Improving a nanobody against ribosomal protein L7A

The target is large subunit ribosomal protein L7A from Candidatus Fimimonas, or possibly one domain of it.

Target sequence: MDNNTERTVVGKKQILRFTKANELKRIRIATDADADYVRAIVSVAKAHNVPVETEDTMEQIAHRYGIDVPCGAVGFLK

The binder is a nanobody of 118 residues, starting from this sequence: QVKLEESGGGLVQAGGSLRLSCAASGRTSSIFAMGWFRQTPGKERELVAAIYWIGGRTHYADSVKGRFTISRDNAKSTVYLQMNSLKPEDTAVYYCAALSISRGDFYWGPGTQVTVSS

Modelled complex:
Amino acid sequence: MDNNTERTVVGKKQILRFTKANELKRIRIATDADADYVRAIVSVAKAHNVPVETEDTMEQIAHRYGIDVPCGAVGFLK
Amino acid sequence: QVKLEESGGGLVQAGGSLRLSCAASGRTSSIFAMGWFRQTPGKERELVAAIYWIGGRTHYADSVKGRFTISRDNAKSTVYLQMNSLKPEDTAVYYCAALSISRGDFYWGPGTQVTVSS
């Protein structure tokens, strides 16, 4: 089944905010995102027990979730 | 539960070359990127070079661009740092590091000394 129907938030700032608020069930990080960007997200995700996946490039995430620009990460709302 | 083992450090004359190796073992599927940091006494560790696990993109500190090359054995969880045209200021302990998604932070190797004599 296609994941396009799930509610999402995008971008580092929103993902960090919703992770800290315990509102995300998982995060998908682009395989080609900058390492500093990734480290910031995964450290907070680990602290809040939010699973992280790395399957798609930034372009693939943008295409799959209808985002007009390359996207380094997407968070999935509970 | 990633273990990193470095090798290849030592003493070399200025202008010479060394090749460092770092073998990762354990749960390596969670590695996002691997690389090398270096540290001199009294200073903070600084990033030297990194390679992304998927796609193989590389990144280098300005001070080593054109002299150092990071590479990866595609069949193994091993990275290499080819260090050419070495200078005395490259003298440091070199640490292999792996950014792990499942850990949410870096794993570190024990470090290997590189000493460049003038």

Residues are numbered sequentially along each chain, not by an antibody scheme. The site on the target runs from strand residue I29 through a loop, A30 to D34, into a helix carrying A35, V38, R39, V42, S43 and K46, with V52 and T54 nearby.

At the start, the binder's CDR1 sets F32 against target T31, V38 and T54. Its CDR2 meets the target loop through Y52, I54 and R57, while its CDR3 meets the helix and its surroundings through L99, I101, S102 and F106. All structures and outcomes here are a model's predictions, unverified by experiment. Each mutant is compared with the baseline, the best design up to that point, and substitutions are always in the binder.

1. Q: Relative to the starting design, would F32->Y with R103->A be expected to raise or lower binding? A: Raise it, most likely. Binder F32 rests against target T31, V38 and T54. Tyrosine keeps T31 and V38 and adds hydrogen bonds to the backbone of target A30 and A33. Binder residue 103 only grazes target K46, before and after. The new hydroxyl is a plausible source of the gain, but the substitutions are not tested separately. Both enter the baseline.

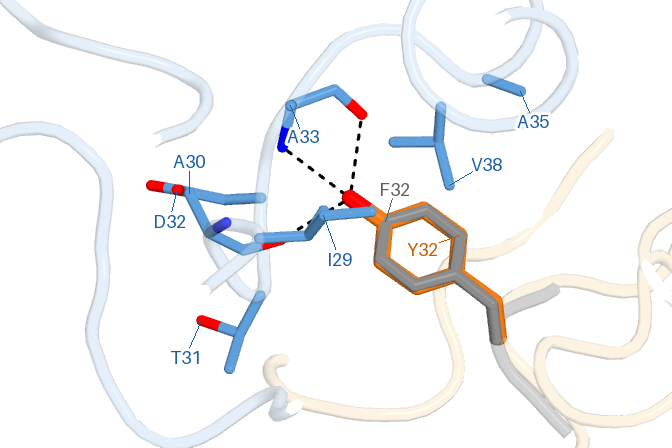
F32->Y, with the old side chain in gray, the new one in orange, and target I29 to A33, A35 and V38 in blue. Here and below, any dashes link polar atoms that lie close in one sampled model; the text counts only contacts that most of the models share.

2. Q: Is predicted binding worse or better with Y32->M and I54->T? A: Far worse. In the baseline, binder Y32 hydrogen-bonds to the target loop and binder I54 leans on target T31, but the mutant cannot be placed reliably. Methionine lacks the ring and hydroxyl, and threonine offers less nonpolar surface, so either could be responsible. The baseline stands.

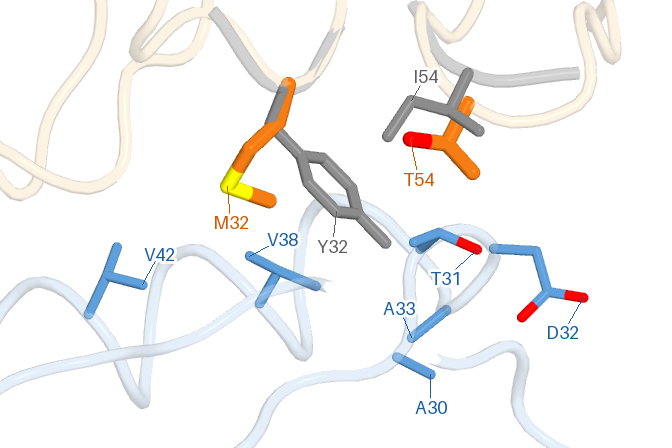
Y32->M and I54->T laid onto the baseline pose, near target A30 to A33 and V38.

3. Q: Would the Y52->R mutant be a stronger or a weaker candidate for binding? A: Much weaker, the model suggests, and it is dropped. Binder Y52 lies against target D32 and A33 and hydrogen-bonds to the backbone of target A33 and A35. With arginine, no trustworthy arrangement emerges. A positive charge might seem suited to this acidic loop, but it probably cannot replace the fit of the ring.

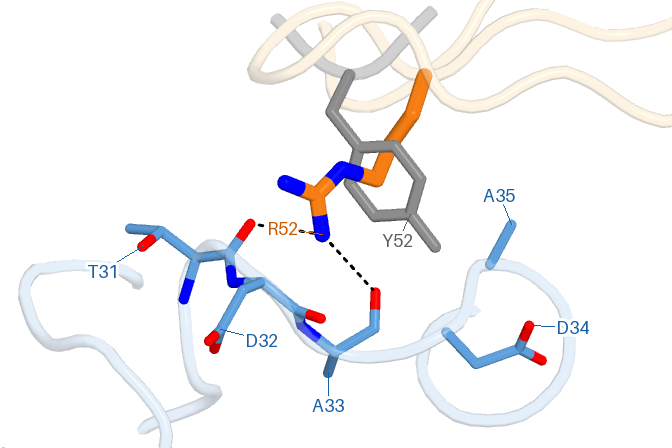
Y52->R beside target T31 to A35.

4. Q: Is predicted binding better after A33->I, or not? A: Better, yes, by a large margin. Binder A33 has no consistent contact with the target, whereas isoleucine reaches target A35. Binder L99 gives up its own contact with A35, and binder Y32 gains packing against target A30. The larger nonpolar side chain probably fills spare room at the start of the helix. I33 joins the baseline.

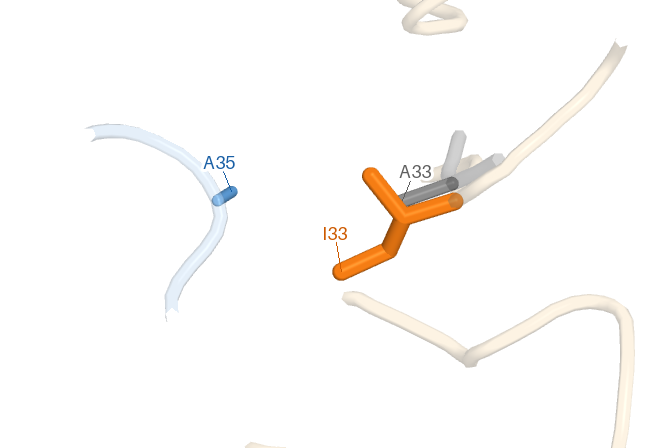
A33->I beside target A35.

5. Q: Does L99->I make the modelled association less stable? A: Yes, much less stable, so leucine stays. Binder L99 sits against target V38 and R39, while the isoleucine mutant has no dependable placement. The two side chains are equal in size and similarly hydrophobic, which points to shape: branching closer to the backbone may fit poorly against the helix.

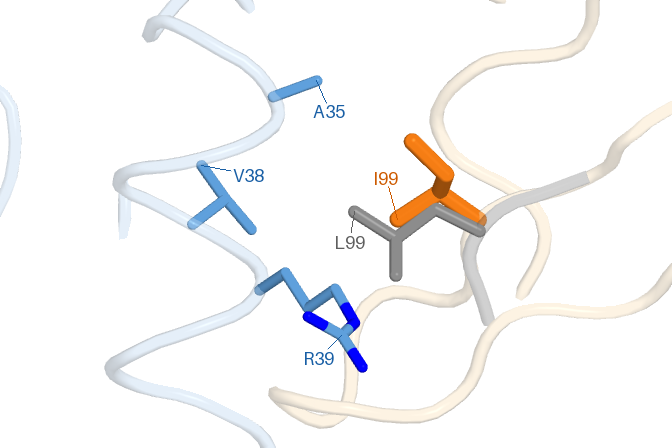
L99->I laid onto the baseline pose, with target A35, V38 and R39.

6. Q: Relative to the baseline, would D105->S be expected to raise or lower binding? A: Lower it sharply, most likely. In the baseline, binder D105 in CDR3 forms a salt bridge with target R39. With serine, the model is unsure where the binder sits. Serine is polar but short and uncharged, so loss of the charge pair is the likely cause. Aspartate is kept.

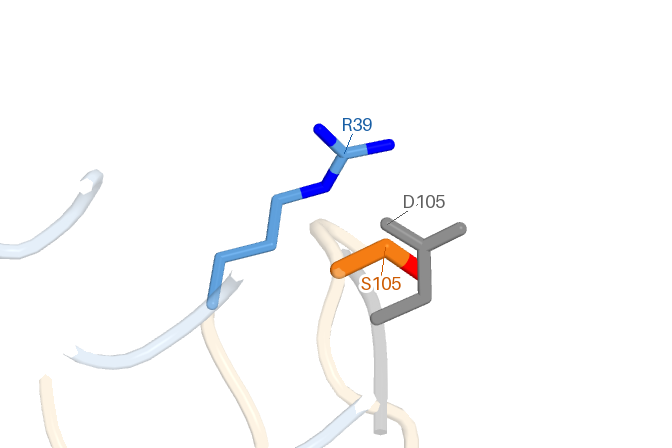
D105->S laid onto the baseline pose, with target R39.

7. Q: Is computed binding worse or better with F106->G? A: Much worse, and the baseline holds. Binder F106 lies against target R39, and the glycine mutant yields no convincing complex. An aromatic ring offers a broad surface for arginine's long side chain. Glycine removes that surface and may also loosen CDR3.

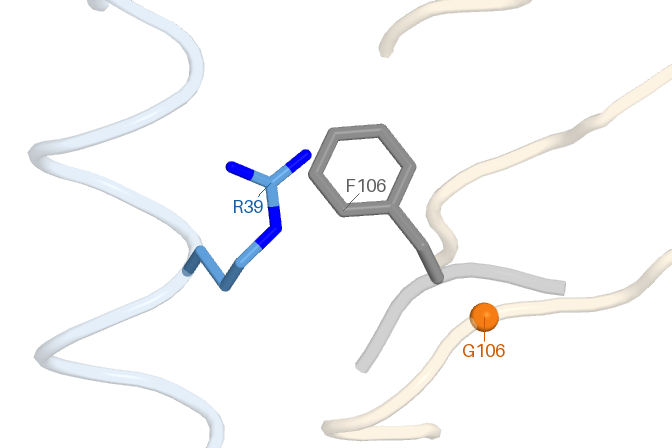
F106->G beside target R39.

8. Q: Would the Y32->S mutant be a stronger or a weaker candidate for binding? A: Far weaker, by prediction. Binder Y32 hydrogen-bonds to the backbone of target A30, D32 and A33 and presses against A30, T31 and V38. Serine leaves the binder's position uncertain. A hydroxyl alone is apparently not enough without the ring that supplies packing and carries it to the loop. Tyrosine remains.

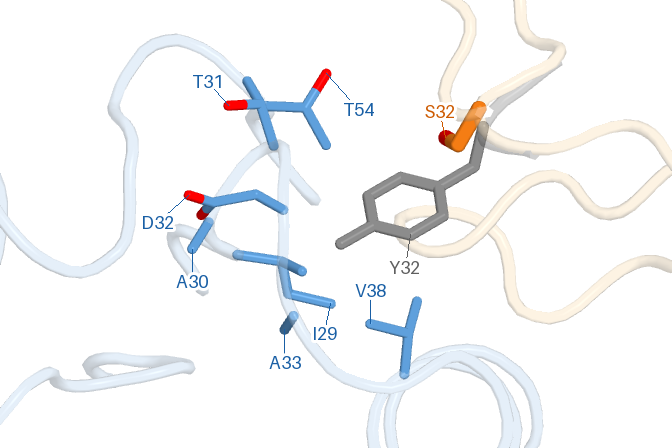
Y32->S laid onto the baseline pose, with target I29 to A33, V38 and T54.

9. Q: Is predicted binding better after D105->M, or not? A: No, it is far worse, and the mutant is set aside. Methionine cannot reproduce the salt bridge from binder D105 to target R39, and no reliable structure results. Since a small polar residue and a long nonpolar one both fare badly here, the negative charge is probably what matters.

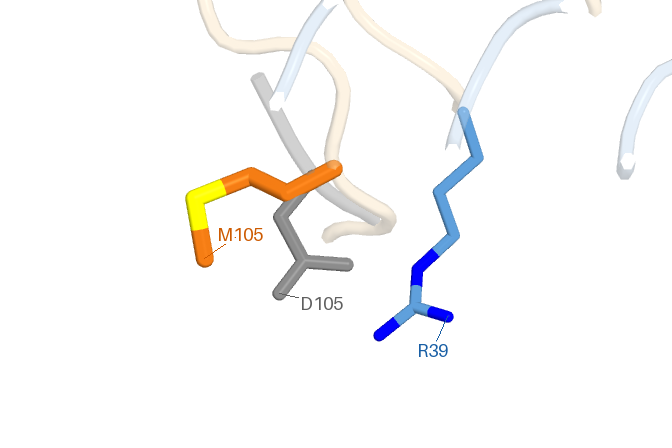
D105->M laid onto the baseline pose, with target R39.

10. Q: Does I101->Y make the association less stable? A: Yes, it is predicted to become far less stable. Binder I101 nestles against target V42, V52 and T54, a largely nonpolar patch suited to an aliphatic side chain. The tyrosine mutant cannot be positioned with confidence, perhaps because its long, rigid ring does not fit there. The baseline is unchanged.

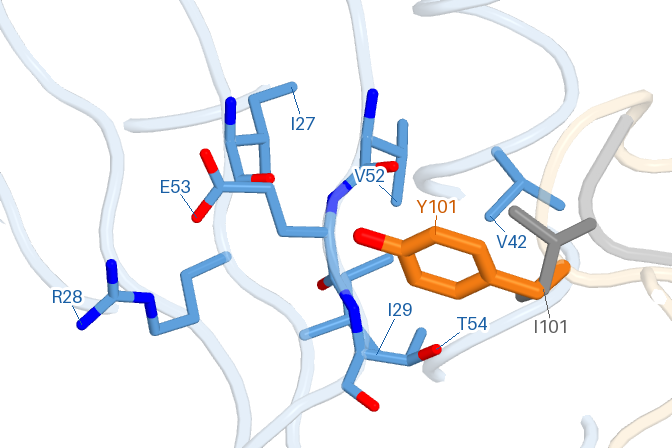
I101->Y laid onto the baseline pose, with target I27 to I29, V42 and V52 to T54.

11. Q: Relative to the baseline, would F106->Y be expected to raise or lower binding? A: Raise it, most likely. Tyrosine rests on target R39 just as phenylalanine does, while binder I101 loses its contact with target V42. These contacts do not explain the gain, although a more polar ring may suit the charged surroundings. Y106 is carried forward.

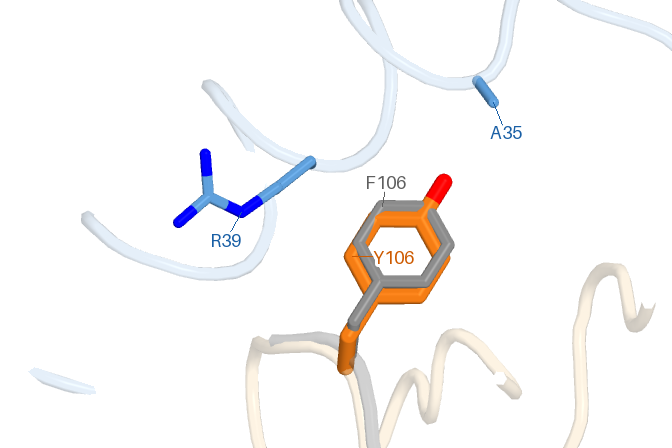
F106->Y beside target A35 and R39.

12. Q: Is modelled binding worse or better with Y52->I and Y106->L? A: Far worse, so neither is kept. In the baseline, binder Y52 covers target D32 and A33 and hydrogen-bonds to the A33 backbone, and binder Y106 meets target R39. The mutant has no well-defined placement. Both substitutions trade a flat ring and hydroxyl for a branched hydrocarbon, and their shares of the loss cannot be separated.

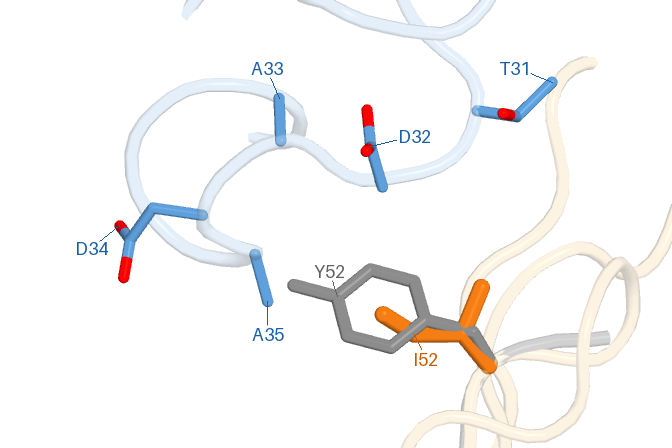
Y52->I laid onto the baseline pose, with target T31 to A35.

13. Q: Would the G104->R mutant be a stronger or a weaker candidate for binding? A: Much weaker, according to the model. Binder G104 skims target R39, V42, S43 and K46, and with arginine the complex becomes uncertain. A bulky, positive side chain could crowd the helix and repel target R39 and K46, or CDR3 may need glycine's backbone freedom. Glycine stays.

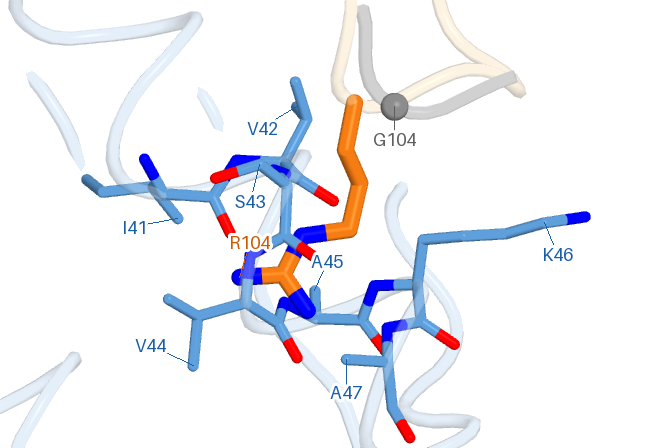
G104->R laid onto the baseline pose, along target I41 to A47.

14. Q: Is predicted binding better after Y52->N, or not? A: No, it is worse. Binder Y52's packing on target D32 and A33 and its hydrogen bond to A33 give way to a hydrogen bond from asparagine to the backbone of target T31. Binder Y32 also picks up contact with target I29. A small, neutral amide seems able to engage the loop without making up for the ring. The baseline keeps tyrosine.

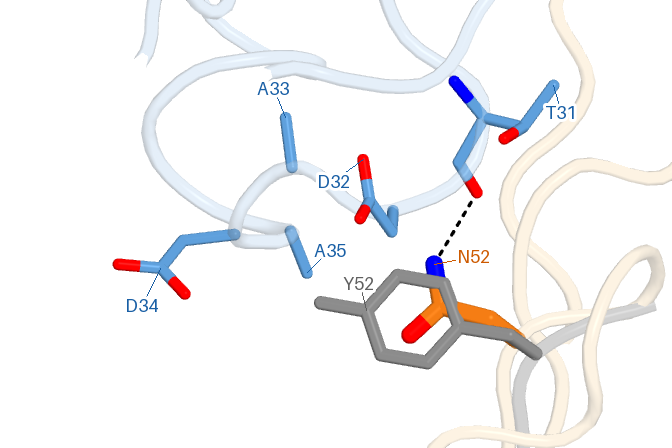
Y52->N beside target T31 to A35.

15. Q: Do Y32->W and I54->L make the computed association less stable? A: Yes, much less stable, and both are discarded. In this baseline, binder Y32 hydrogen-bonds along the target backbone from A30 to A33 and lies against target A30, T31, V38 and T54. Binder I54 touches target T31. The mutant's contacts cannot be read reliably. Tryptophan is bulkier and lacks the hydroxyl, but leucine's different branching may also contribute.

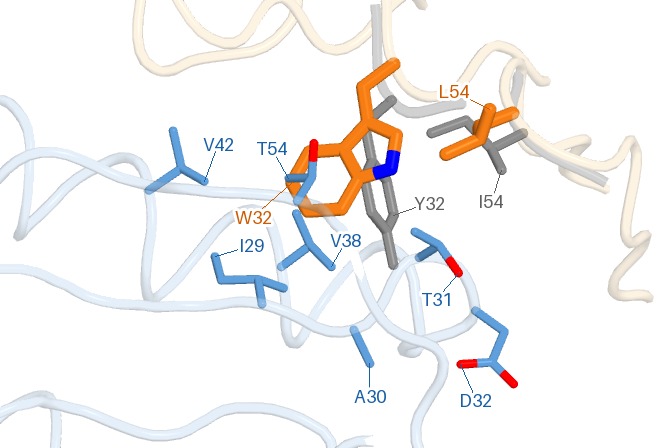
Y32->W and I54->L near target I29 to D32, V38, V42 and T54.

16. Q: Relative to the baseline, would Y52->D be expected to raise or lower binding? A: Lower it greatly, most likely, so tyrosine is retained. Aspartate removes the ring that covers target D32 and A33, and the model settles on no clear arrangement. The similarly sized asparagine costs less, which suggests added repulsion from target D32 and D34.

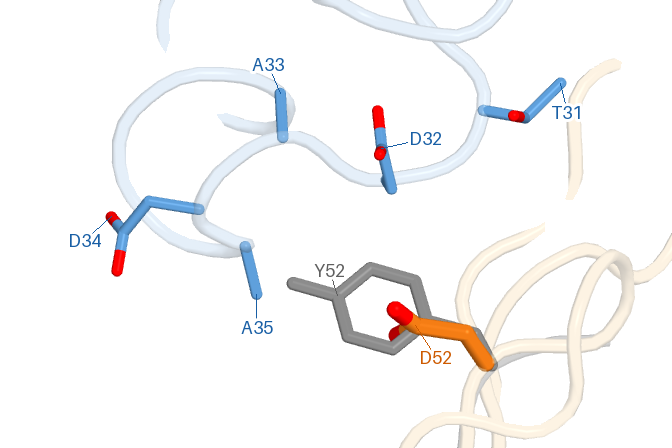
Y52->D laid onto the baseline pose, with target T31 to A35.

17. Q: Is predicted binding worse or better with I101->V and A103->G? A: Far worse. Binder I101 contacts target V52 and T54, and binder A103 just brushes target K46, whereas the mutant's placement is in doubt. Valine may fall short of the patch, glycine may make CDR3 too flexible, or both. Neither is adopted.

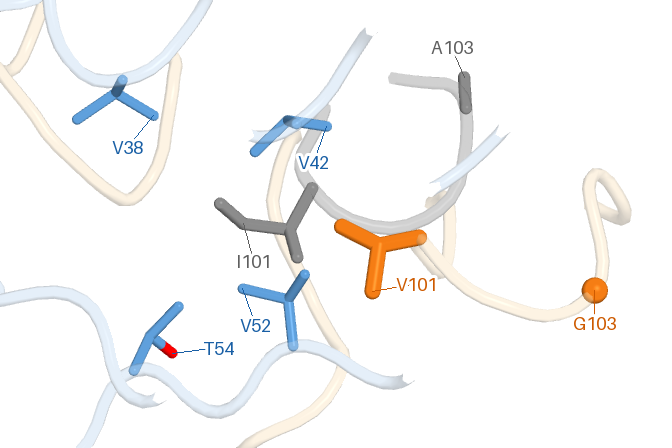
I101->V and A103->G near target V38, V42, V52 and T54.

The best design overall is mutant 11, which carries F32->Y, A33->I, R103->A and F106->Y. It is predicted to bind far better than the starting design, and its interface is modelled with confidence.

Final sequence: QVKLEESGGGLVQAGGSLRLSCAASGRTSSIYIMGWFRQTPGKERELVAAIYWIGGRTHYADSVKGRFTISRDNAKSTVYLQMNSLKPEDTAVYYCAALSISAGDYYWGPGTQVTVSS

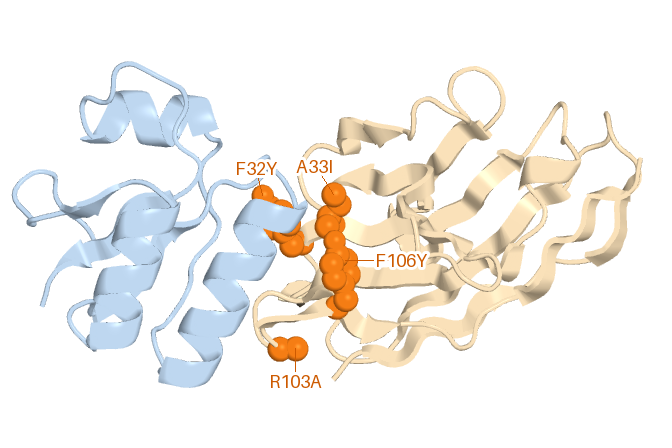
The whole final complex, with the target in pale blue, the binder in pale orange and the side chains that differ from the start as orange spheres.

Against the target loop from A30 to D34, the predictions favor tyrosines at binder positions 32 and 52, where they combine ring packing with hydrogen bonds to the target backbone. Beside them, they favor isoleucine over alanine at binder position 33 to reach target A35. Binder I54 on target T31 and the backbone hydrogen bond from binder S102 to target K46 persist, though neither is tested alone.

Along the helix, the predictions favor surrounding target R39 with leucine at binder position 99, a negative charge at 105 and an aromatic ring at 106, preferably tyrosine. Isoleucine at binder position 101 suits the patch at target V52 and T54, and glycine at binder position 104 appears to suit the close approach to the helix.

The predictions argue against either charge at binder position 52, a bulky ring at 101, a large positive residue at 104, a neutral one at 105, and small residues in place of the rings at 32, 52 and 106. Even swapping leucine for isoleucine at 99 is costly in the model, so this site seems to ask for matching shape as well as matching chemistry.